Q: What is the target, and where does the binder sit?

A: The target is an RNase H type-1 domain-containing protein, possibly just one domain of it. The site spans helical stretches around its H60 and V113, with neighbouring loops that include K63 to R67. The binder is a nanobody, numbered sequentially along its chain. Every structure and binding outcome here is computed, not measured.

Q: These are the starting sequences.

Target: MKRIDIYIYTACHARKTGPAVYRAILEYVTVKTNLLIDEGKIEDTTKNRAVVEAALRALHRIKKGERMEITIHTESEYFIRILKDLNRYAGADWQKANKQNIKNADLWKQIYVFATLHKLRADLNLDKYNCKTILEGRLTDD

Nanobody: QVQLVETGGGLVQPGGSLRLSCTASGFTFSDYIMTWYRQAPGKQRELVAVISTDNGLINYTDSVRGRFTISRDNTKNMVYLQMNSLKPEDTAVYYCNVVELNSWGQGTQVTVSS

Predicted starting complex, target first:
């Protein structure tokens, strides 16, 4: 089974909602390392939501009809925790133990569709591609 | 604008078959994963079937596996759901969906009863 590693970087300084920037680096190793960079802005978002959106946009870049082993690398403990329990949340109609919907359920439902087609995992991003400082400098406070 | 139109629903006896179709427009169909969902009255909308950008990757919810077949035709911008061995618990409104665009059709009613 072929493997893709996706390294997620986001920057968002909003206390409520505000703009974010992201960079996702899709790494596919054959005889050499192949990189695809997906980057942009996300409007009216939160820190946690921006990470989920960035991951989702990166997953969309995977156009092959071949089952992949996909590892999403992020600094977000929130993302890693929800992805680890994704099947449980799907079986519980996207609700927490207290019967309230999980935050960003609309986006997690979309991530779940990819998880039904591919082997999807999450792990830490220890700034492998040195993008953290650059991306934070790109965020403007307009 | 994204449009999805489901057709092919109807009334059928248990054990019968139906073929649902979804016609898509307003986006580059071949670039997107397509799904079928269903919703019975008073119940949550549930995923039924998923198909990748071609016919290469397919998955189903367990209750329909072996009875339903999803397929797509990228030259006609269509996705299909062949439903065989239908049961009363398959009664629902069936929707096609483009996950990334969060776009839904209006649905087609499937009723399985004696």
């Amino acid at each position: 089974m072929k493997r893709i590693d996706i390294y997620i970087y986001t920057a968002c300084h909003a206390r409520k909602t505000g703009p974010a920037v992201y960079r996702a680096i899709l790494e596919y190793v054959t005889v050499k390392t192949n990189l695809l960079i997906d980057e942009g802005k996300i409007e009216d978002t939160t820190k946690n939501r921006a990470v989920v959106e960035a991951a989702l946009r990166a997953l969309h870049r995977i156009k092959k009809g071949e089952r992949m082993e996909i590892t999403i690398h992020t600094e977000s403990e929130y993302f890693i925790r929800i992805l680890k329990d994704l099947n449980r949340y799907a079986g519980a109609d996207w609700q927490k133990a207290n019967k309230q919907n999980i935050k960003n359920a609309d986006l997690w439902k979309q991530i779940y569709v990819f998880a039904t087609l591919h082997k999807l995992r999450a792990d830490l991003n220890l700034d492998k591609y040195n993008c953290k400082t650059i991306l934070e400098g790109r965020l403007t406070d307009d | 604008q994204v449009q999805l139109v489901e057709t092919g629903g109807g009334l059928v006896q248990p054990g019968g078959s139906l073929r649902l179709s979804c016609t898509a427009s307003g986006f580059t169909f071949s670039d997107y994963i397509m799904t079928w969902y269903r919703q019975a009255p008073g119940k949550q909308r549930e995923l039924v079937a998923v198909i990748s950008t071609d016919n290469g990757l397919i998955n189903y919810t367990d209750s329909v596996r072996g009875r339903f077949t999803i397929s797509r035709d990228n030259t006609k911008n269509m996705v299909y759901l062949q439903m065989n061995s239908l049961k009363p618990e398959d009664t629902a409104v069936y929707y096609c969906n483009v996950v990334e665009l969060n776009s839904w059709g209006q649905g087609t009613q499937v009723t399985v009863s004696s």

The first mutant has S52→D, in the nanobody's CDR2. What happens?

A: By the model, it is about as likely to bind as the start. Serine only grazes the target's G65 and L117, while aspartate rests against K64 and L117. Small gains and losses elsewhere seem to cancel, and the start remains the running best.

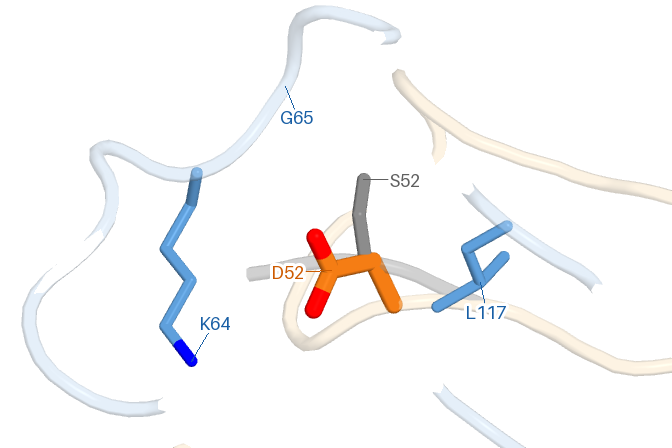
S52→D beside the target's K64, G65 and L117, with the old side chain gray, the new one orange and target residues blue. These views use one predicted model apiece and draw its polar contacts as dashes; the text goes by what most predictions agree on, which may be fewer bonds.

Q: What about L57→Y in CDR2 with V99→H in CDR3?

A: Binding becomes far less likely, and the model cannot place this mutant reliably. The original leucine lies against the target's G65, E66, R67 and L117, and the valine against Q110 and V113. Either larger ring could crowd its spot.

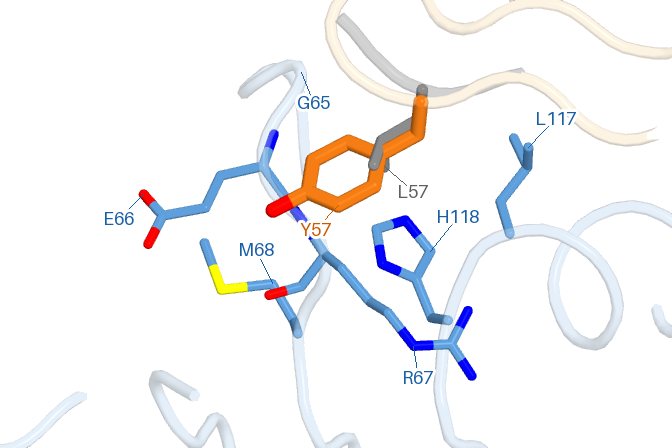
L57→Y overlaid on the earlier pose, near the target's G65 to M68, L117 and H118.

Q: And T53→D in CDR2 with E100→S in CDR3?

A: The predicted chance of binding hardly moves, so neither is kept. Position 53 trades a hydrogen bond to the backbone of the target's K63 for a salt bridge with that lysine. Serine 100 still touches the target's H60 but loses glutamate's hydrogen bond to it, while its backbone bonds to Q110. These exchanges may balance out.

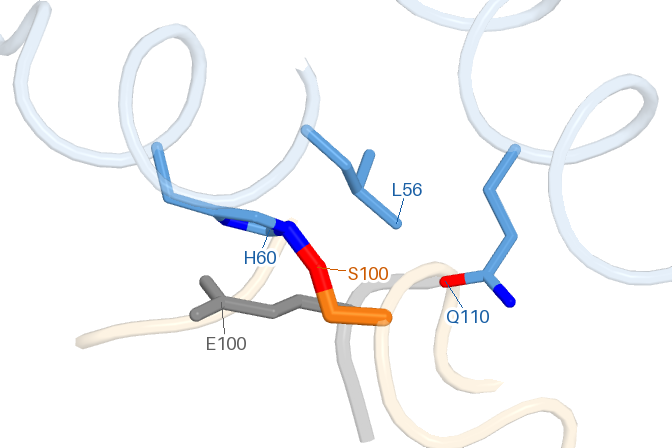
E100→S with the target's L56, H60 and Q110.

Q: How does N59→Y, in CDR2, fare?

A: It is much less likely to bind, by the model, and has no dependable pose. Asparagine hydrogen-bonds to the backbone of the target's T116, and tyrosine is probably too bulky to reproduce that close approach.

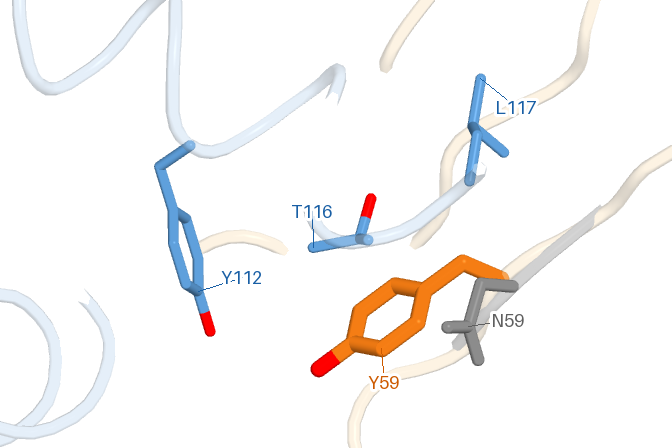
N59→Y overlaid on the earlier pose, near the target's Y112, T116 and L117.

Q: What does D54→T do in the same loop?

A: The model makes binding far less likely and finds no convincing arrangement. Aspartate only brushes the target's G65, so the contacts do not explain this. Threonine's branching next to the backbone may disturb the loop.

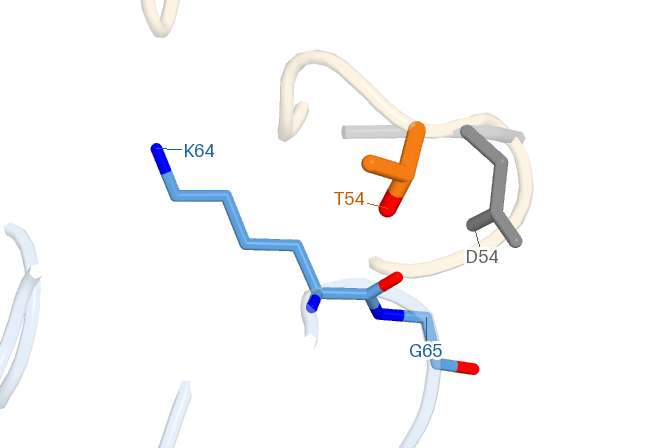
D54→T near the target's K64 and G65.

Q: Next, V50→L with L57→A, both in CDR2?

A: This mutant is far less likely to bind, by the model, and its position is uncertain. The original valine sits against the target's V113 and L117, where leucine may not fit. Alanine at 57 would give up most of the surface that meets the target's loop. Either could be responsible.

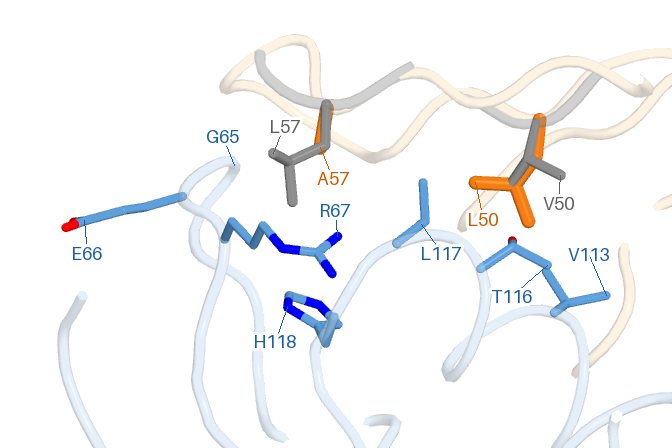
L57→A and V50→L overlaid on the earlier pose, near the target's G65 to R67, V113 and L117.

Q: What of Y32→R in CDR1 with L57→E?

A: Predicted binding is much less likely, with no trustworthy pose. The pair removes a ring that lies against the target's H60 and puts a charge beside its L117. Glutamate might pair with the target's R67, but E66 is close too and could repel it.

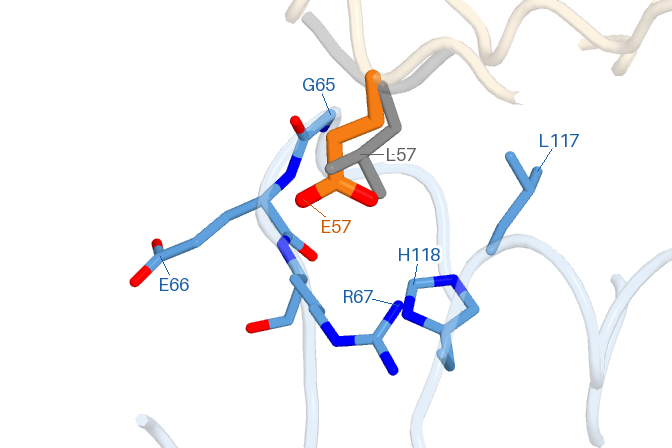
L57→E overlaid on the earlier pose, near the target's G65 to R67, L117 and H118.

Q: And N59→T?

A: The model finds it about equally likely to bind, and it is not kept. Like asparagine, threonine hydrogen-bonds to the target's T116, and it also nestles against T116 and L117. A small polar side chain appears sufficient here.

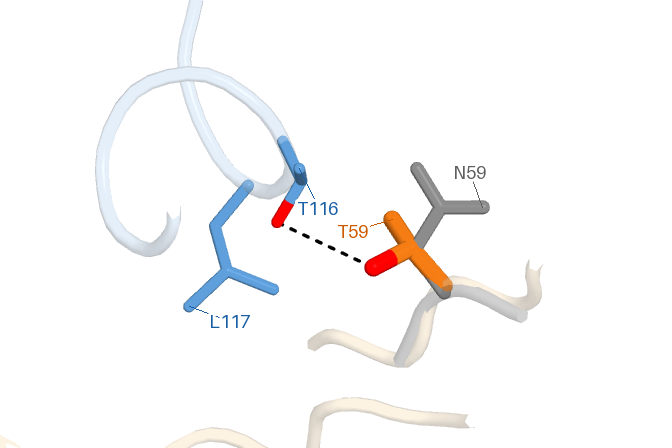
N59→T with the target's T116 and L117.

Q: What does E100→L do?

A: It makes binding far more likely, by the model, and becomes the running best. Glutamate touches and hydrogen-bonds to the target's H60. Leucine loses that bond but spreads across L56, R57 and H60, while its backbone bonds to the target's Q110. Serine makes that backbone bond too, so the wider nonpolar contact is the likelier cause. Elsewhere, the nanobody's D31 gains a backbone hydrogen bond to the target's K63, and its V99 reaches the target's F114.

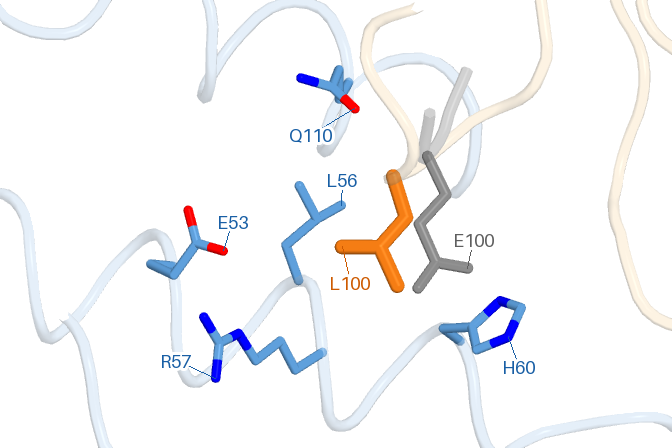
E100→L with the target's E53, L56, R57, H60 and Q110.

Q: On that background, S52→T with L57→I?

A: The modelled chance of binding falls sharply, and no reliable pose emerges. Serine has little contact to lose, whereas leucine meets the target's G65 to R67 and L117. Both replacements branch next to the backbone, and either may distort CDR2.

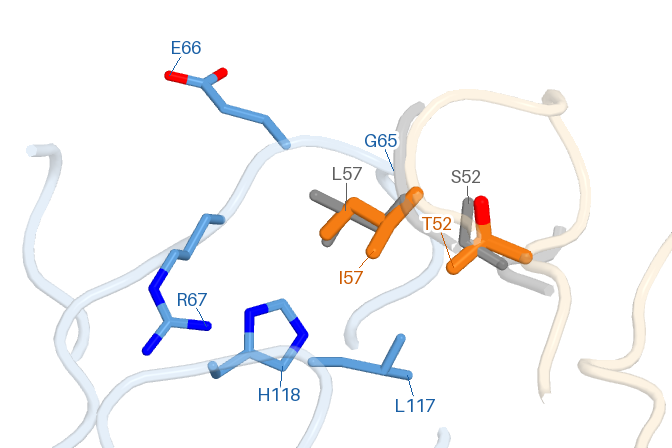
L57→I and S52→T near the target's G65 to R67, L117 and H118.

Q: How about D31→N in CDR1 with N59→L?

A: By the model, this is far less likely to bind, and its placement is unresolved. Position 31 bonds to the target's K63 through its backbone, which asparagine could still do, though it drops a negative charge near that lysine. Leucine's side chain cannot hydrogen-bond to the target's T116, a plausible cost that this pair does not isolate.

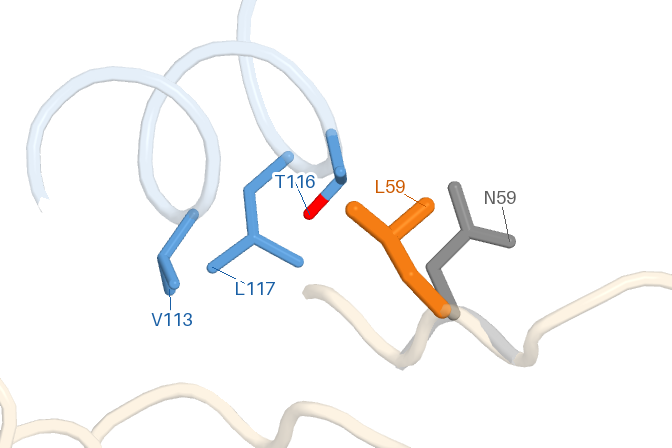
N59→L overlaid on the earlier pose, near the target's V113, T116 and L117.

Q: And G56→A with L57→I, neighbours in CDR2?

A: Binding is much less likely, by the model, which settles on no firm pose. Glycine skims the target's G65 and may allow a turn that alanine resists. Isoleucine may fit the target's loop less well than leucine, but it never appears alone.

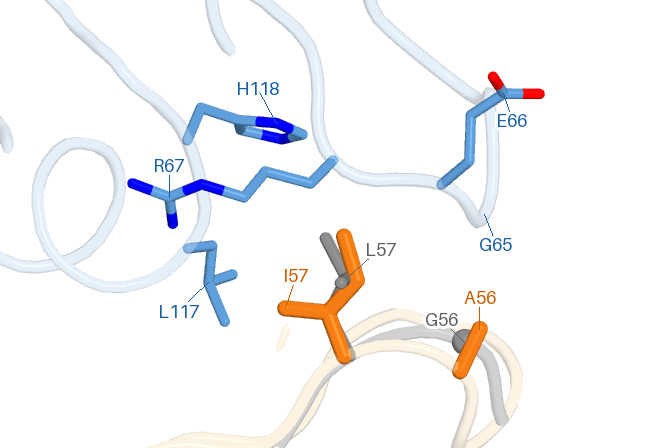
L57→I and G56→A near the target's G65 to R67, L117 and H118.

Q: What happens with Y32→V and L100→M?

A: The prediction shifts strongly toward less likely to bind. Valine loses tyrosine's contact with the target's H60 and finds no lasting substitute. Methionine keeps the target's L56 and H60 but loses R57 and the backbone bond to Q110. Both replacements thin the contacts along this helix.

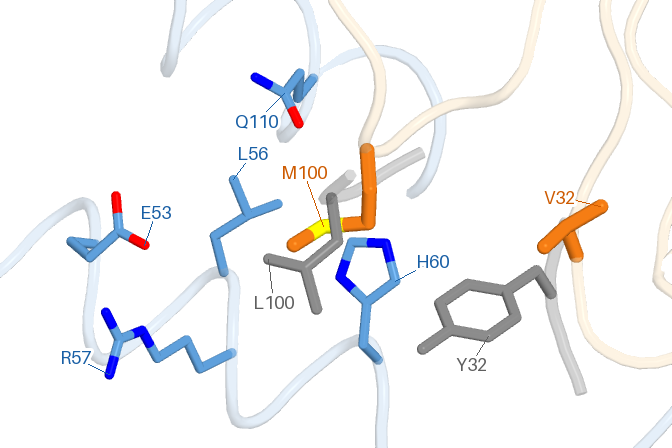
L100→M and Y32→V with the target's E53, L56, R57, H60 and Q110.

Q: And D54→S with L100→Y?

A: This mutant is more likely to bind, by the model, and both replacements carry into the new running best. Tyrosine keeps leucine's contacts with the target's L56, R57 and H60, and the backbone bond to Q110. Serine brushes the target's G65, where aspartate has no persistent contact, and the nanobody's N102 now meets the target's Q110. The flat ring may cover the helix better, but the credit cannot be divided.

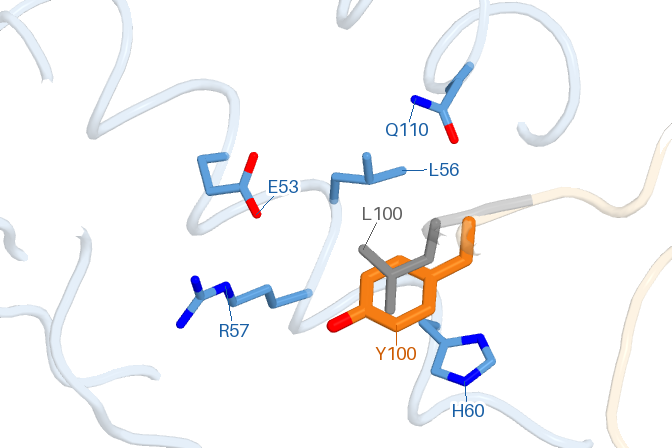
L100→Y with the target's E53, L56, R57, H60 and Q110.

Q: What does S52→V do from there?

A: It leaves the nanobody far less likely to bind, by the model. Serine lightly touches the target's K64 and L117, and valine only L117. The nanobody's N55 gains contacts with the target's K64 and G65, but its L57 loses the target's R67. Branching at 52 may shift the loop.

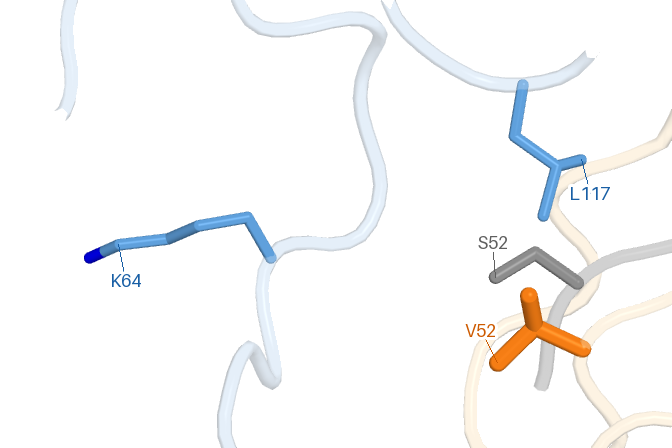
S52→V with the target's K64 and L117.

Q: And N102→Y, in CDR3?

A: The predicted likelihood of binding is essentially unchanged, so asparagine stays. Both side chains lean on the target's Q110, and the ring finds no further partner.

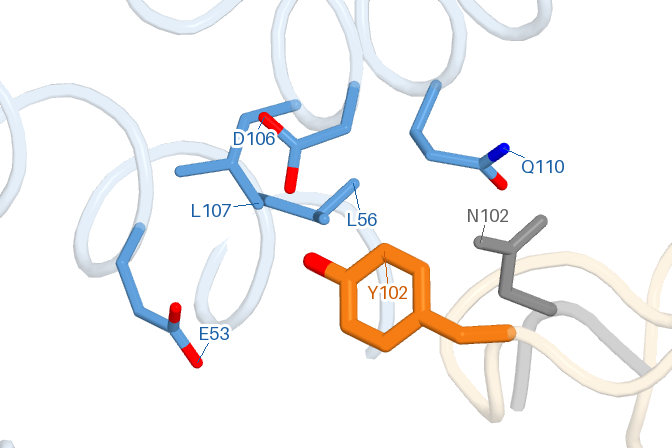
N102→Y with the target's E53, L56, D106, L107 and Q110.

Q: What about S52→W?

A: The model rates it much less likely to bind and gives no credible pose. Tryptophan probably overfills the space that serine occupies beside the target's K64 and L117.

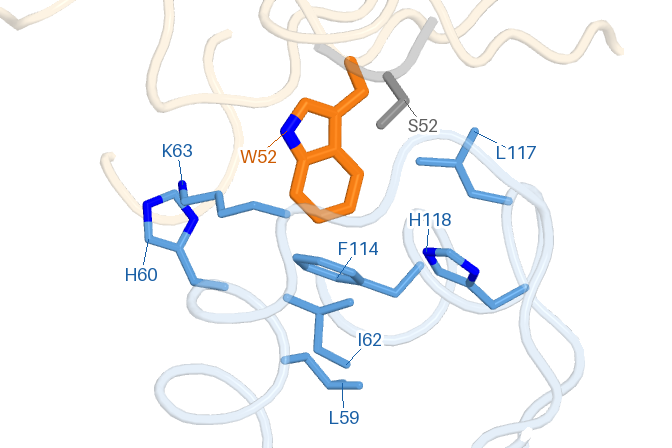
S52→W near the target's L59, H60, I62, K63, F114, L117 and H118.

Q: And L57→M with Y100→W?

A: Modelled binding becomes far less likely. Methionine keeps the target's E66, R67 and L117 but swaps G65 for H118. Tryptophan still covers the target's L56, R57 and H60, yet the backbone bond to Q110 disappears, as does the contact from the nanobody's N102. The larger ring may displace CDR3, though either replacement could contribute.

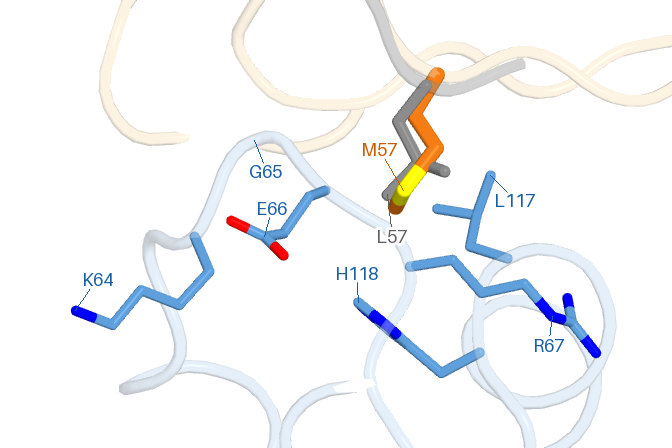
L57→M with the target's K64 to R67, L117 and H118.

Q: Which design comes out best overall?

A: The one carrying D54→S and E100→Y. By the model, it is far more likely to bind than the start, and its interface is confidently predicted.

Final nanobody: QVQLVETGGGLVQPGGSLRLSCTASGFTFSDYIMTWYRQAPGKQRELVAVISTSNGLINYTDSVRGRFTISRDNTKNMVYLQMNSLKPEDTAVYYCNVVYLNSWGQGTQVTVSS

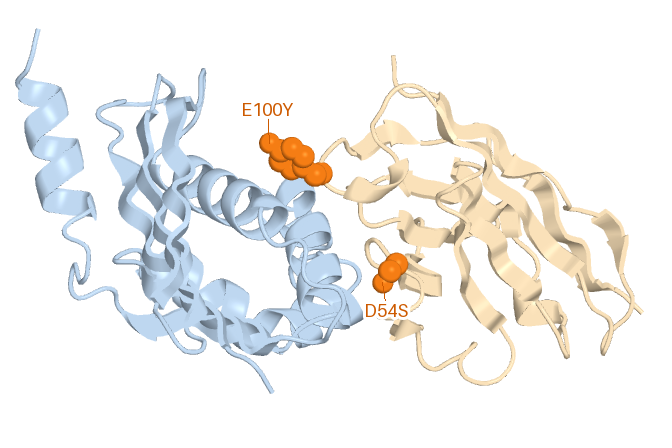
The final complex, with the target pale blue, the nanobody pale orange and side chains that differ from the start as orange spheres.

Q: What does this target want from a binder?

A: The predictions favor leucine or tyrosine at nanobody position 100, covering the target's L56, R57 and H60, with a backbone hydrogen bond to Q110 and the nanobody's Y32 also against H60. The nanobody's I33, T35, L47, V50 and V99 cover the target's hydrophobic Y112, V113, F114 and L117, though these positions are little explored.

In CDR2, they favor leucine at 57 against the target's G65 to R67 and L117, with the caveat that every alternative comes paired with another replacement. Position 59 suits a small hydrogen-bonding side chain, asparagine or threonine, facing the target's T116. Positions 52 and 54 accept serine or aspartate. The predictions argue against bulk at 52 or 59, and against branching next to the backbone at 52 or 54.